A binder for this site on the Asp23/Gls24 family envelope stress response protein of Actinomycetota faces a mixed chemical problem. Strands and loops place greasy side chains beside charged groups and exposed backbone, and any polar group that the binder covers needs a partner to replace the water it loses.

Target sequence: MERGHHVLAATEFGNVSVSEAAIAQIVRHSAAESYGVVALVGQGIWSRFRSGKKGVEVEWRDDGLAIELSVVVERGLKLAEVATAVRARVLYELERMTGLPIAALEVHIDKVRGR

Starting nanobody: EVQLVESGGGLVQPGGSLRLSCAASGFTFEFYAMSWVRQAPGKGLEWIGRIYLTGPPSYNPSLKSLVTISRDNSKNTLYLQMNSLRAEDTATYYCATGSGTVGDPGEWYWGQGTTVTVSS

This is the structural model for those sequences.
Amino acid sequence: MERGHHVLAATEFGNVSVSEAAIAQIVRHSAAESYGVVALVGQGIWSRFRSGKKGVEVEWRDDGLAIELSVVVERGLKLAEVATAVRARVLYELERMTGLPIAALEVHIDKVRGR
Amino acid sequence: EVQLVESGGGLVQPGGSLRLSCAASGFTFEFYAMSWVRQAPGKGLEWIGRIYLTGPPSYNPSLKSLVTISRDNSKNTLYLQMNSLRAEDTATYYCATGSGTVGDPGEWYWGQGTTVTVSS
Repeated sequence: MERGHHVLAATEFGNVSVSEAAIAQIVRHSAAESYGVVALVGQGIWSRFRSGKKGVEVEWRDDGLAIELSVVVERGLKLAEVATAVRARVLYELERMTGLPIAALEVHIDKVRGR
Repeated sequence: EVQLVESGGGLVQPGGSLRLSCAASGFTFEFYAMSWVRQAPGKGLEWIGRIYLTGPPSYNPSLKSLVTISRDNSKNTLYLQMNSLRAEDTATYYCATGSGTVGDPGEWYWGQGTTVTVSS
């Protein structure tokens, strides 16, 4: 049996079931579309050192979903502003597409890529 | 050439505190996230945490209350503050840097490690 986690939310139109994979895909796509983001952190190296650190982390909490993601940003930009903009875009798309409560959304800048 | 050199290890009593340092050279330190990893005798590597260019560090949940990672970009130095140490925290502590992306695992660099022994 596939080890999956489905997030279920009650809405005025009934229950919605959204997989963790679908949530992660929305996050990755939204982040990749954000200004200043040039790449998303991959999973290969981190799997050896931490089971949960895979570029986009999705976790259930009592007050909603907790999400972490890591990005590579273009050199010369104000990093805090980029992180804020990515967070806002990802949050907007998650709410629009799923309607799920988001308890936390952390955007990490893992590296600046020059040129 | 990328170099990472850890220091600050030594013997400490249970319940004590210790701050480790990692001196970095050979690359633009402020452009890269940094990690701490440890290895207890006879055990595998255990991730401690990672500090990014902005925002709060990420920690191994089992260690989060015991450690604090910080950095000083003007000194090219990464720090690990450890508190309330126990015998099980005896290990060699390494700093590391590297970042892979989808389709490109990138290169990883490690320090030589500094040994912390927690014993009465």

The structures here are modeled, so every effect on binding is a prediction and not a measurement. Numbering runs sequentially along each chain, without an antibody scheme. Each candidate makes swaps in the parent sequence, the best nanobody so far, and residues belong to the binder unless marked as the target's.

## Candidate 1: Y32E/L53Y

Computed binding goes down sharply with Y32E/L53Y. In the parent, Y32 of CDR1 rests against target K111, while L53 of CDR2 nestles among target L79 and I109 through V112, with a backbone hydrogen bond to I109. The candidate cannot be placed reliably. Tyrosine may be too bulky for leucine's niche, but the two swaps cannot be separated.

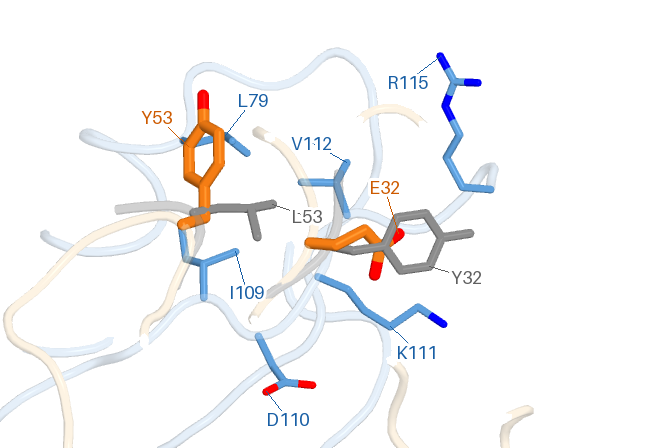
Y32E/L53Y near target L79 and I109 through V112, with old side chains gray, new ones orange and target residues blue. Here and below, any dashes link polar atoms that lie close in one sampled model; the text follows the consensus of the predictions, so the two can differ.

## Candidate 2: R50N

R50N, in CDR2, is expected to help. Arginine lies against target W46 and forms a salt bridge with target D110, whereas asparagine holds no lasting contact. In CDR3, S99 loses its hydrogen bond to target D110, but V102 gains a backbone bond to target L40, which may offset these losses. This becomes the parent sequence.

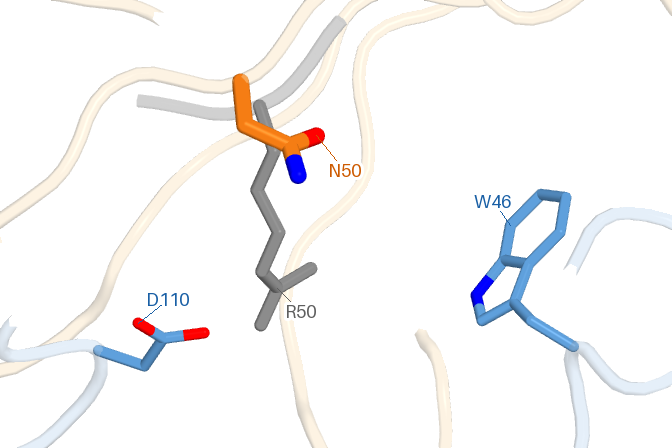
R50N beside target W46 and D110.

## Candidate 3: E107H

E107H leaves computed binding about level. Neither side chain at this CDR3 position engages the target steadily, which may explain why losing the charge matters little. S99 picks up contact with target V41, but the swap is not kept.

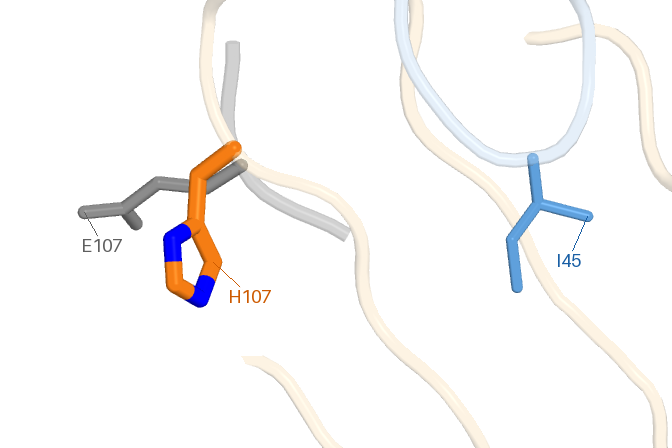
E107H with target I45.

## Candidate 4: F31R/A33R/G100A

F31R/A33R/G100A brings a large predicted loss. The parent's F31, A33 and G100 form backbone hydrogen bonds with target V112, D110 and G42, respectively. Such bonds need close approach, which a long arginine at 33 or an added methyl at 100 could obstruct. No dependable model of the complex emerges to check this.

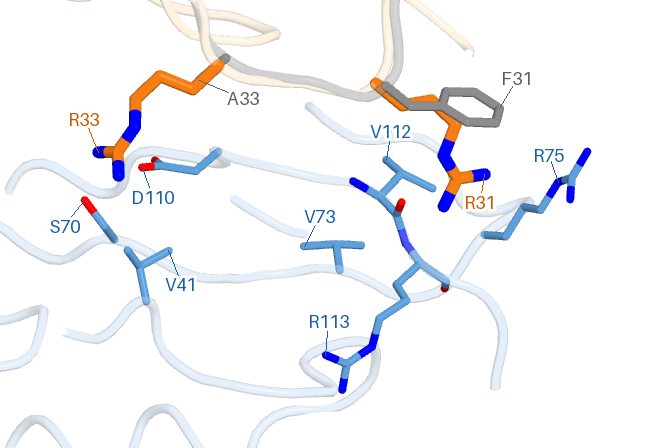
F31R and A33R, laid onto the parent's pose, near target R75, D110 and V112.

## Candidate 5: T101G/E107L

The CDR3 pair T101G/E107L is expected to hurt badly, and its placement is uncertain. T101 normally sits against target A39 and L40, while E107 has no steady partner. Glycine removes the side chain and loosens the loop, making it the likelier cause, though it is not tested alone.

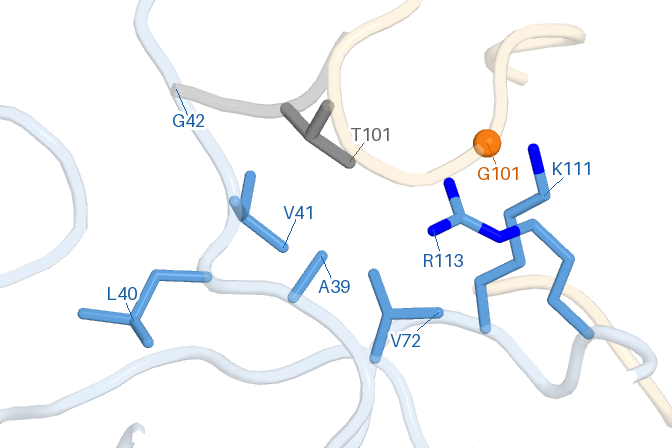
T101G, laid onto the parent's pose, near target A39 and L40.

## Candidate 6: F31Q/Y52P/W108A

With F31Q/Y52P/W108A, computed binding falls steeply. Each CDR gives up an aromatic ring: F31 meets target R75 and V112, Y52 meets target H108 and D110, and W108 meets target I45 and W46. Proline may also distort CDR2, but without a trustworthy pose the cause stays open.

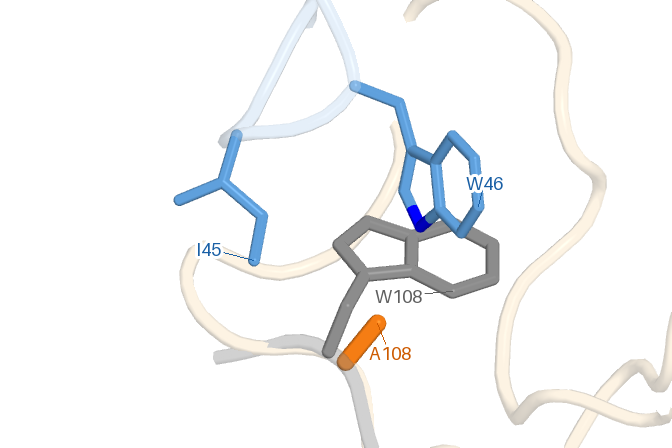
W108A, laid onto the parent's pose, beside target I45 and W46.

## Candidate 7: N50R/W108A

N50R/W108A makes little predicted difference. Arginine restores the salt bridge to target D110, and alanine still reaches target I45, though not W46. W47 and S58 gain contact with target K53, while Y52 and L53 lose it with target D110. These changes may cancel, and the parent sequence stays.

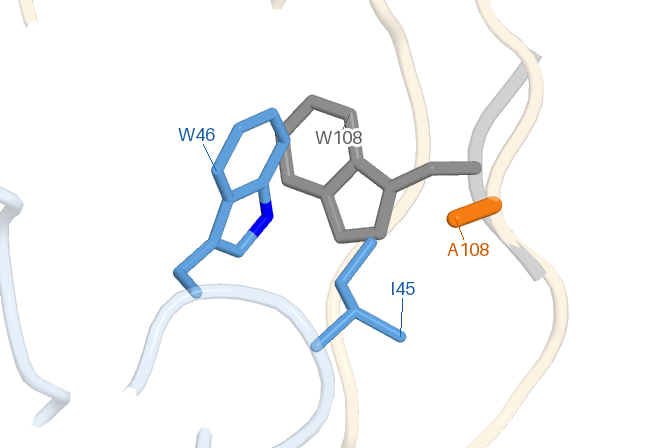
W108A beside target I45 and W46.

## Candidate 8: Y52R/S99W/P105L

A large predicted loss follows Y52R/S99W/P105L. Arginine replaces the ring lying against target H108 and D110. In CDR3, tryptophan enters where serine only grazes target V41 and K111, and P105 has no stable contact. Crowding or altered loop shape is plausible, but the candidate yields no reliable structure.

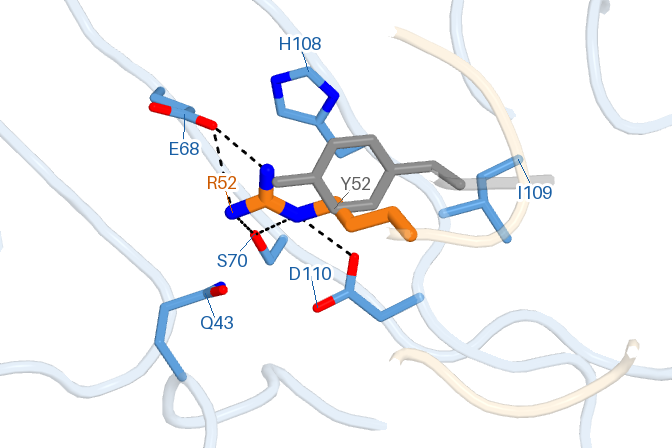
Y52R near target E68, H108 and D110.

## Candidate 9: F31Y/Y52L/G100T

F31Y/Y52L/G100T sends computed binding far down and leaves the pose unresolved. Position 31 stays aromatic, but 52 again loses its ring. Branched threonine may also resist the backbone shape that lets G100 bond to target G42. Neither explanation is isolated here.

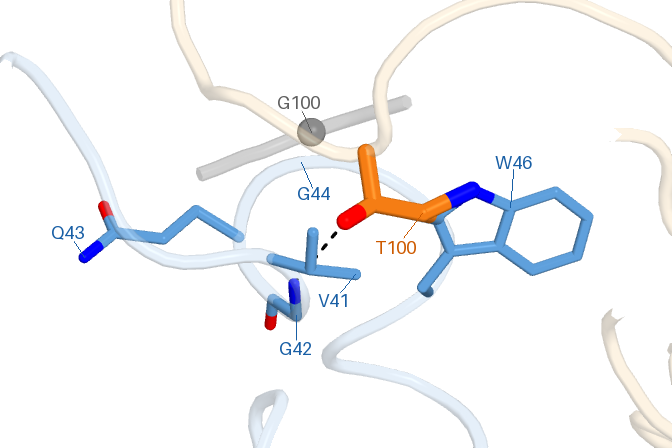
G100T near target V41, G42 and Q43.

## Candidate 10: N50R/P56T/P57T

Computed binding goes up with N50R/P56T/P57T, all in CDR2. R50 regains its salt bridge to target D110. T56 hydrogen-bonds to target H108, which proline only brushed, and T57 lightly touches the same residue. Y52 now reaches target I109, while S58 and S99 hydrogen-bond to target E68 and D110, respectively.

Replacing proline with threonine frees the backbone and adds hydrogen-bond donors, which may suit this polar surface. Since removing R50 was favorable earlier, its value may depend on its neighbors. All three swaps carry forward.

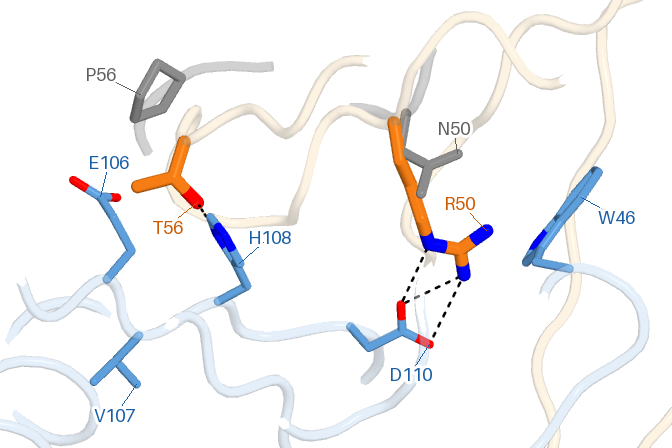
N50R and P56T with target W46, H108 and D110.

## Candidate 11: F31H/W108A

F31H/W108A gives a predicted gain. Histidine keeps the backbone bond and contact with target V112, while letting go of target R75. Alanine retains contact with target I45, and the backbone of G98 gains a hydrogen bond to target W46. A smaller residue at 108 may let CDR3 settle against that loop, though neither swap earns the credit alone. Both enter the parent sequence.

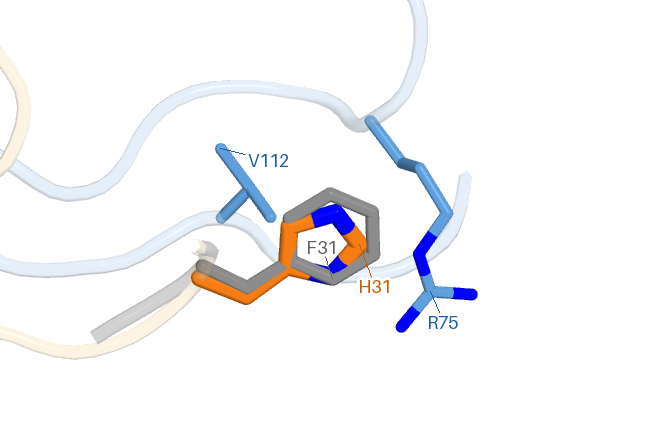
F31H beside target R75 and V112.

## Candidate 12: H31D/D104G/E107Y

H31D/D104G/E107Y is expected to hurt greatly. D31 keeps the interactions with target V112 and adds a salt bridge to target R75. Positions 104 and 107 have little or no contact before or after, yet T101 leaves target A39 and L40, and S99 loses its backbone bond to target K111. A disturbed CDR3 may outweigh the new charge pair.

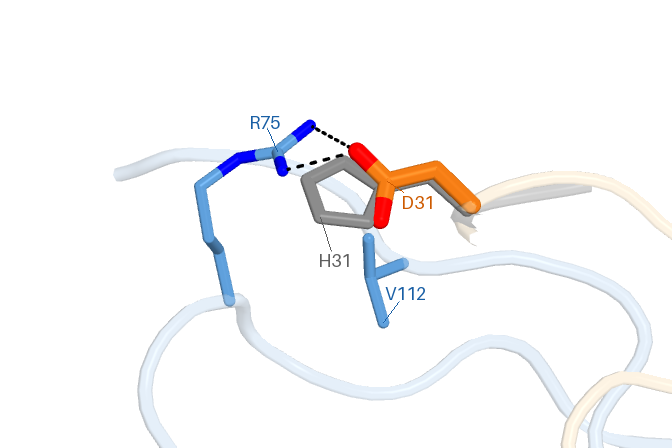
H31D beside target R75 and V112.

## Candidate 13: T97M

T97M alone produces a large predicted loss. Threonine, at the base of CDR3, skims target W46, while methionine finds no steady partner. H31 and S99 lose backbone bonds to target V112 and K111, and framework V37 leaves target F49. The longer side chain may shift the interface, and new contacts, including a salt bridge from D104 to target K111, apparently do not compensate.

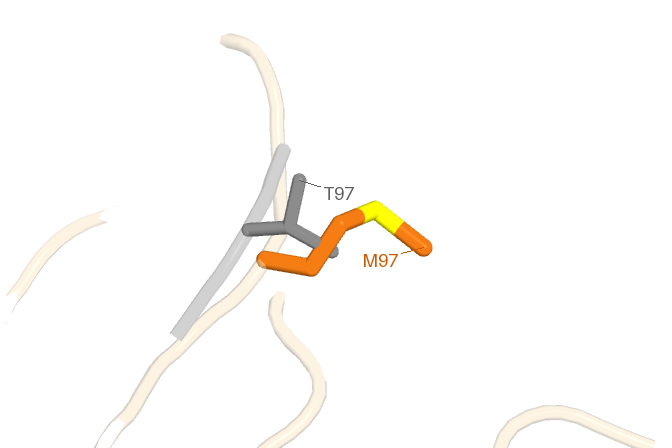
T97M, with no target residue near enough to draw.

## Candidate 14: H31G/T57P/T101S

Computed binding drops heavily for H31G/T57P/T101S, which has no convincing pose. Glycine removes the side chain beside target V112, proline returns near target E106 and H108, and serine lacks threonine's methyl beside target A39 and L40. Any of these could contribute.

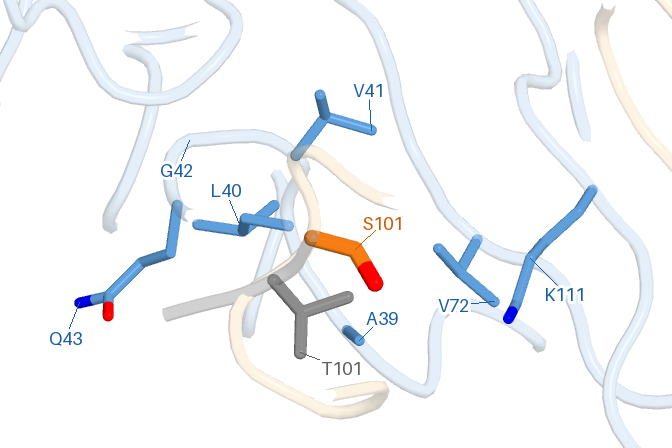
T101S near target A39, L40 and V72.

## Candidate 15: D104G

On its own, D104G is expected to hurt severely. Aspartate has no lasting target contact and glycine merely grazes target Q43, so direct contacts do not explain this. Elsewhere, V37 and L45 leave target F49, and target W46 trades A96 for W47 and E107. Aspartate may help hold CDR3 in shape.

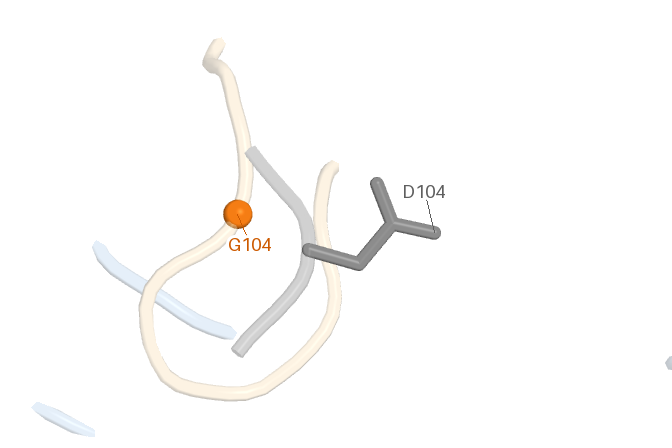
D104G, with no target residue within drawing range.

## Candidate 16: E107H

In the current parent, E107H again leaves predicted binding essentially unchanged. Both side chains just brush target I45, consistent with a peripheral position. Glutamate stays.

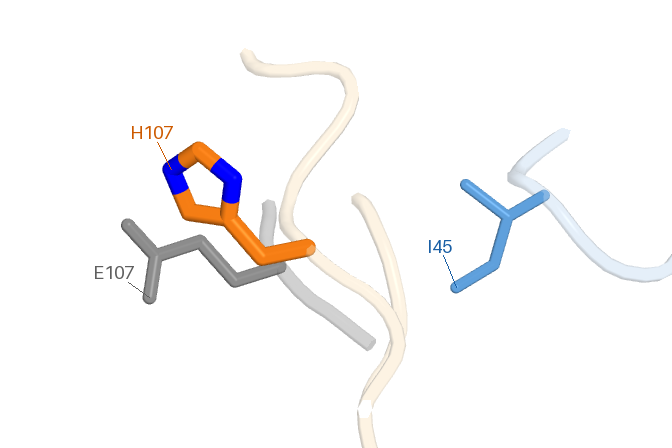
E107H near target I45.

## Candidate 17: S58N/T101S

S58N/T101S carries a large predicted loss. S58 hydrogen-bonds to target K53 and E68, but asparagine keeps only the latter. S101 fails to hold target A39 and L40, and V37 and L45 slip off target F49. Even conservative swaps may matter where the fit is close.

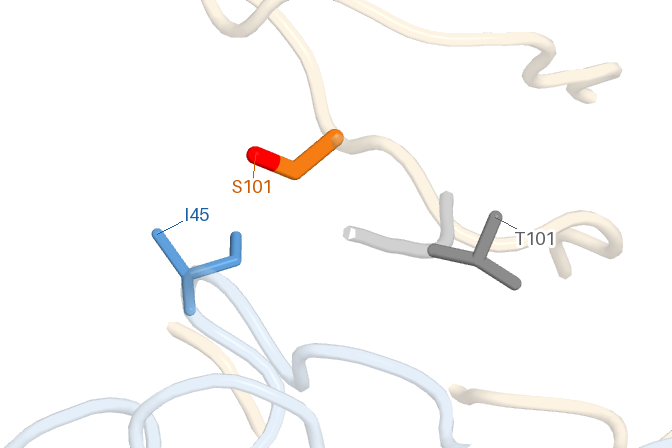
T101S, with the old binder laid onto the new pose and target I45 drawn.

## Candidate 18: S99V

S99V takes computed binding far down. Serine hydrogen-bonds to target D110 and K111, whereas valine only presses against them and target V41. V37 and W110 also lose target F49. Covering charged groups without offering a polar partner probably carries a cost.

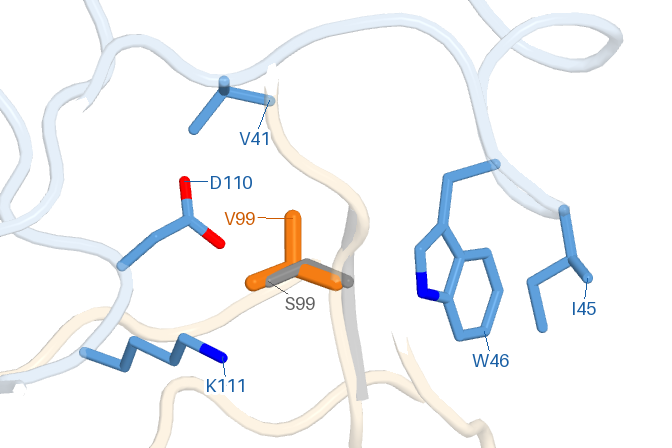
S99V with target V41, D110 and K111.

## The resulting design

The best design overall is candidate 11, which differs from the start by F31H/P56T/P57T/W108A. Its computed binding is far better, and its interface is modeled with confidence.

Final sequence: EVQLVESGGGLVQPGGSLRLSCAASGFTFEHYAMSWVRQAPGKGLEWIGRIYLTGTTSYNPSLKSLVTISRDNSKNTLYLQMNSLRAEDTATYYCATGSGTVGDPGEAYWGQGTTVTVSS

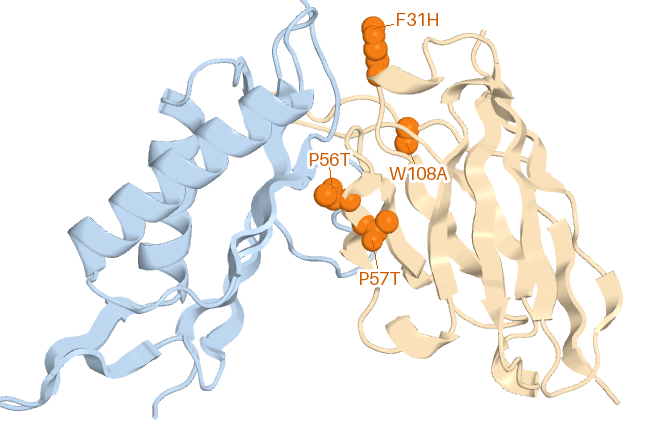
The final complex, with the target pale blue, the binder pale orange and side chains that differ from the start as orange spheres.

## What this target wants

The predictions favor backbone pairing, with H31, A33, L53, G100 and V102 bonding to target V112, D110, I109, G42 and L40, respectively. They also favor small hydroxyl side chains against polar groups: S99 at target D110 and K111, T56 at target H108, and S58 at target K53 and E68. Of these, only S99 is tested alone. R50 pairs with target D110, though that bridge is not always an advantage.

Close packing comes from an aromatic ring at 52, leucine at 53 and threonine at 101, each supported only by combined swaps, while framework V37, L45 and W110 cover target F49. Alanine suffices at 108, and histidine is accepted at 31 and 107.

The models argue against valine at 99, methionine at 97 and glycine at 104, and more tentatively against prolines at 56 and 57 or added bulk at 33, 53 and 100. They favor preserving the residues that appear to shape CDR3, even those that scarcely meet the target.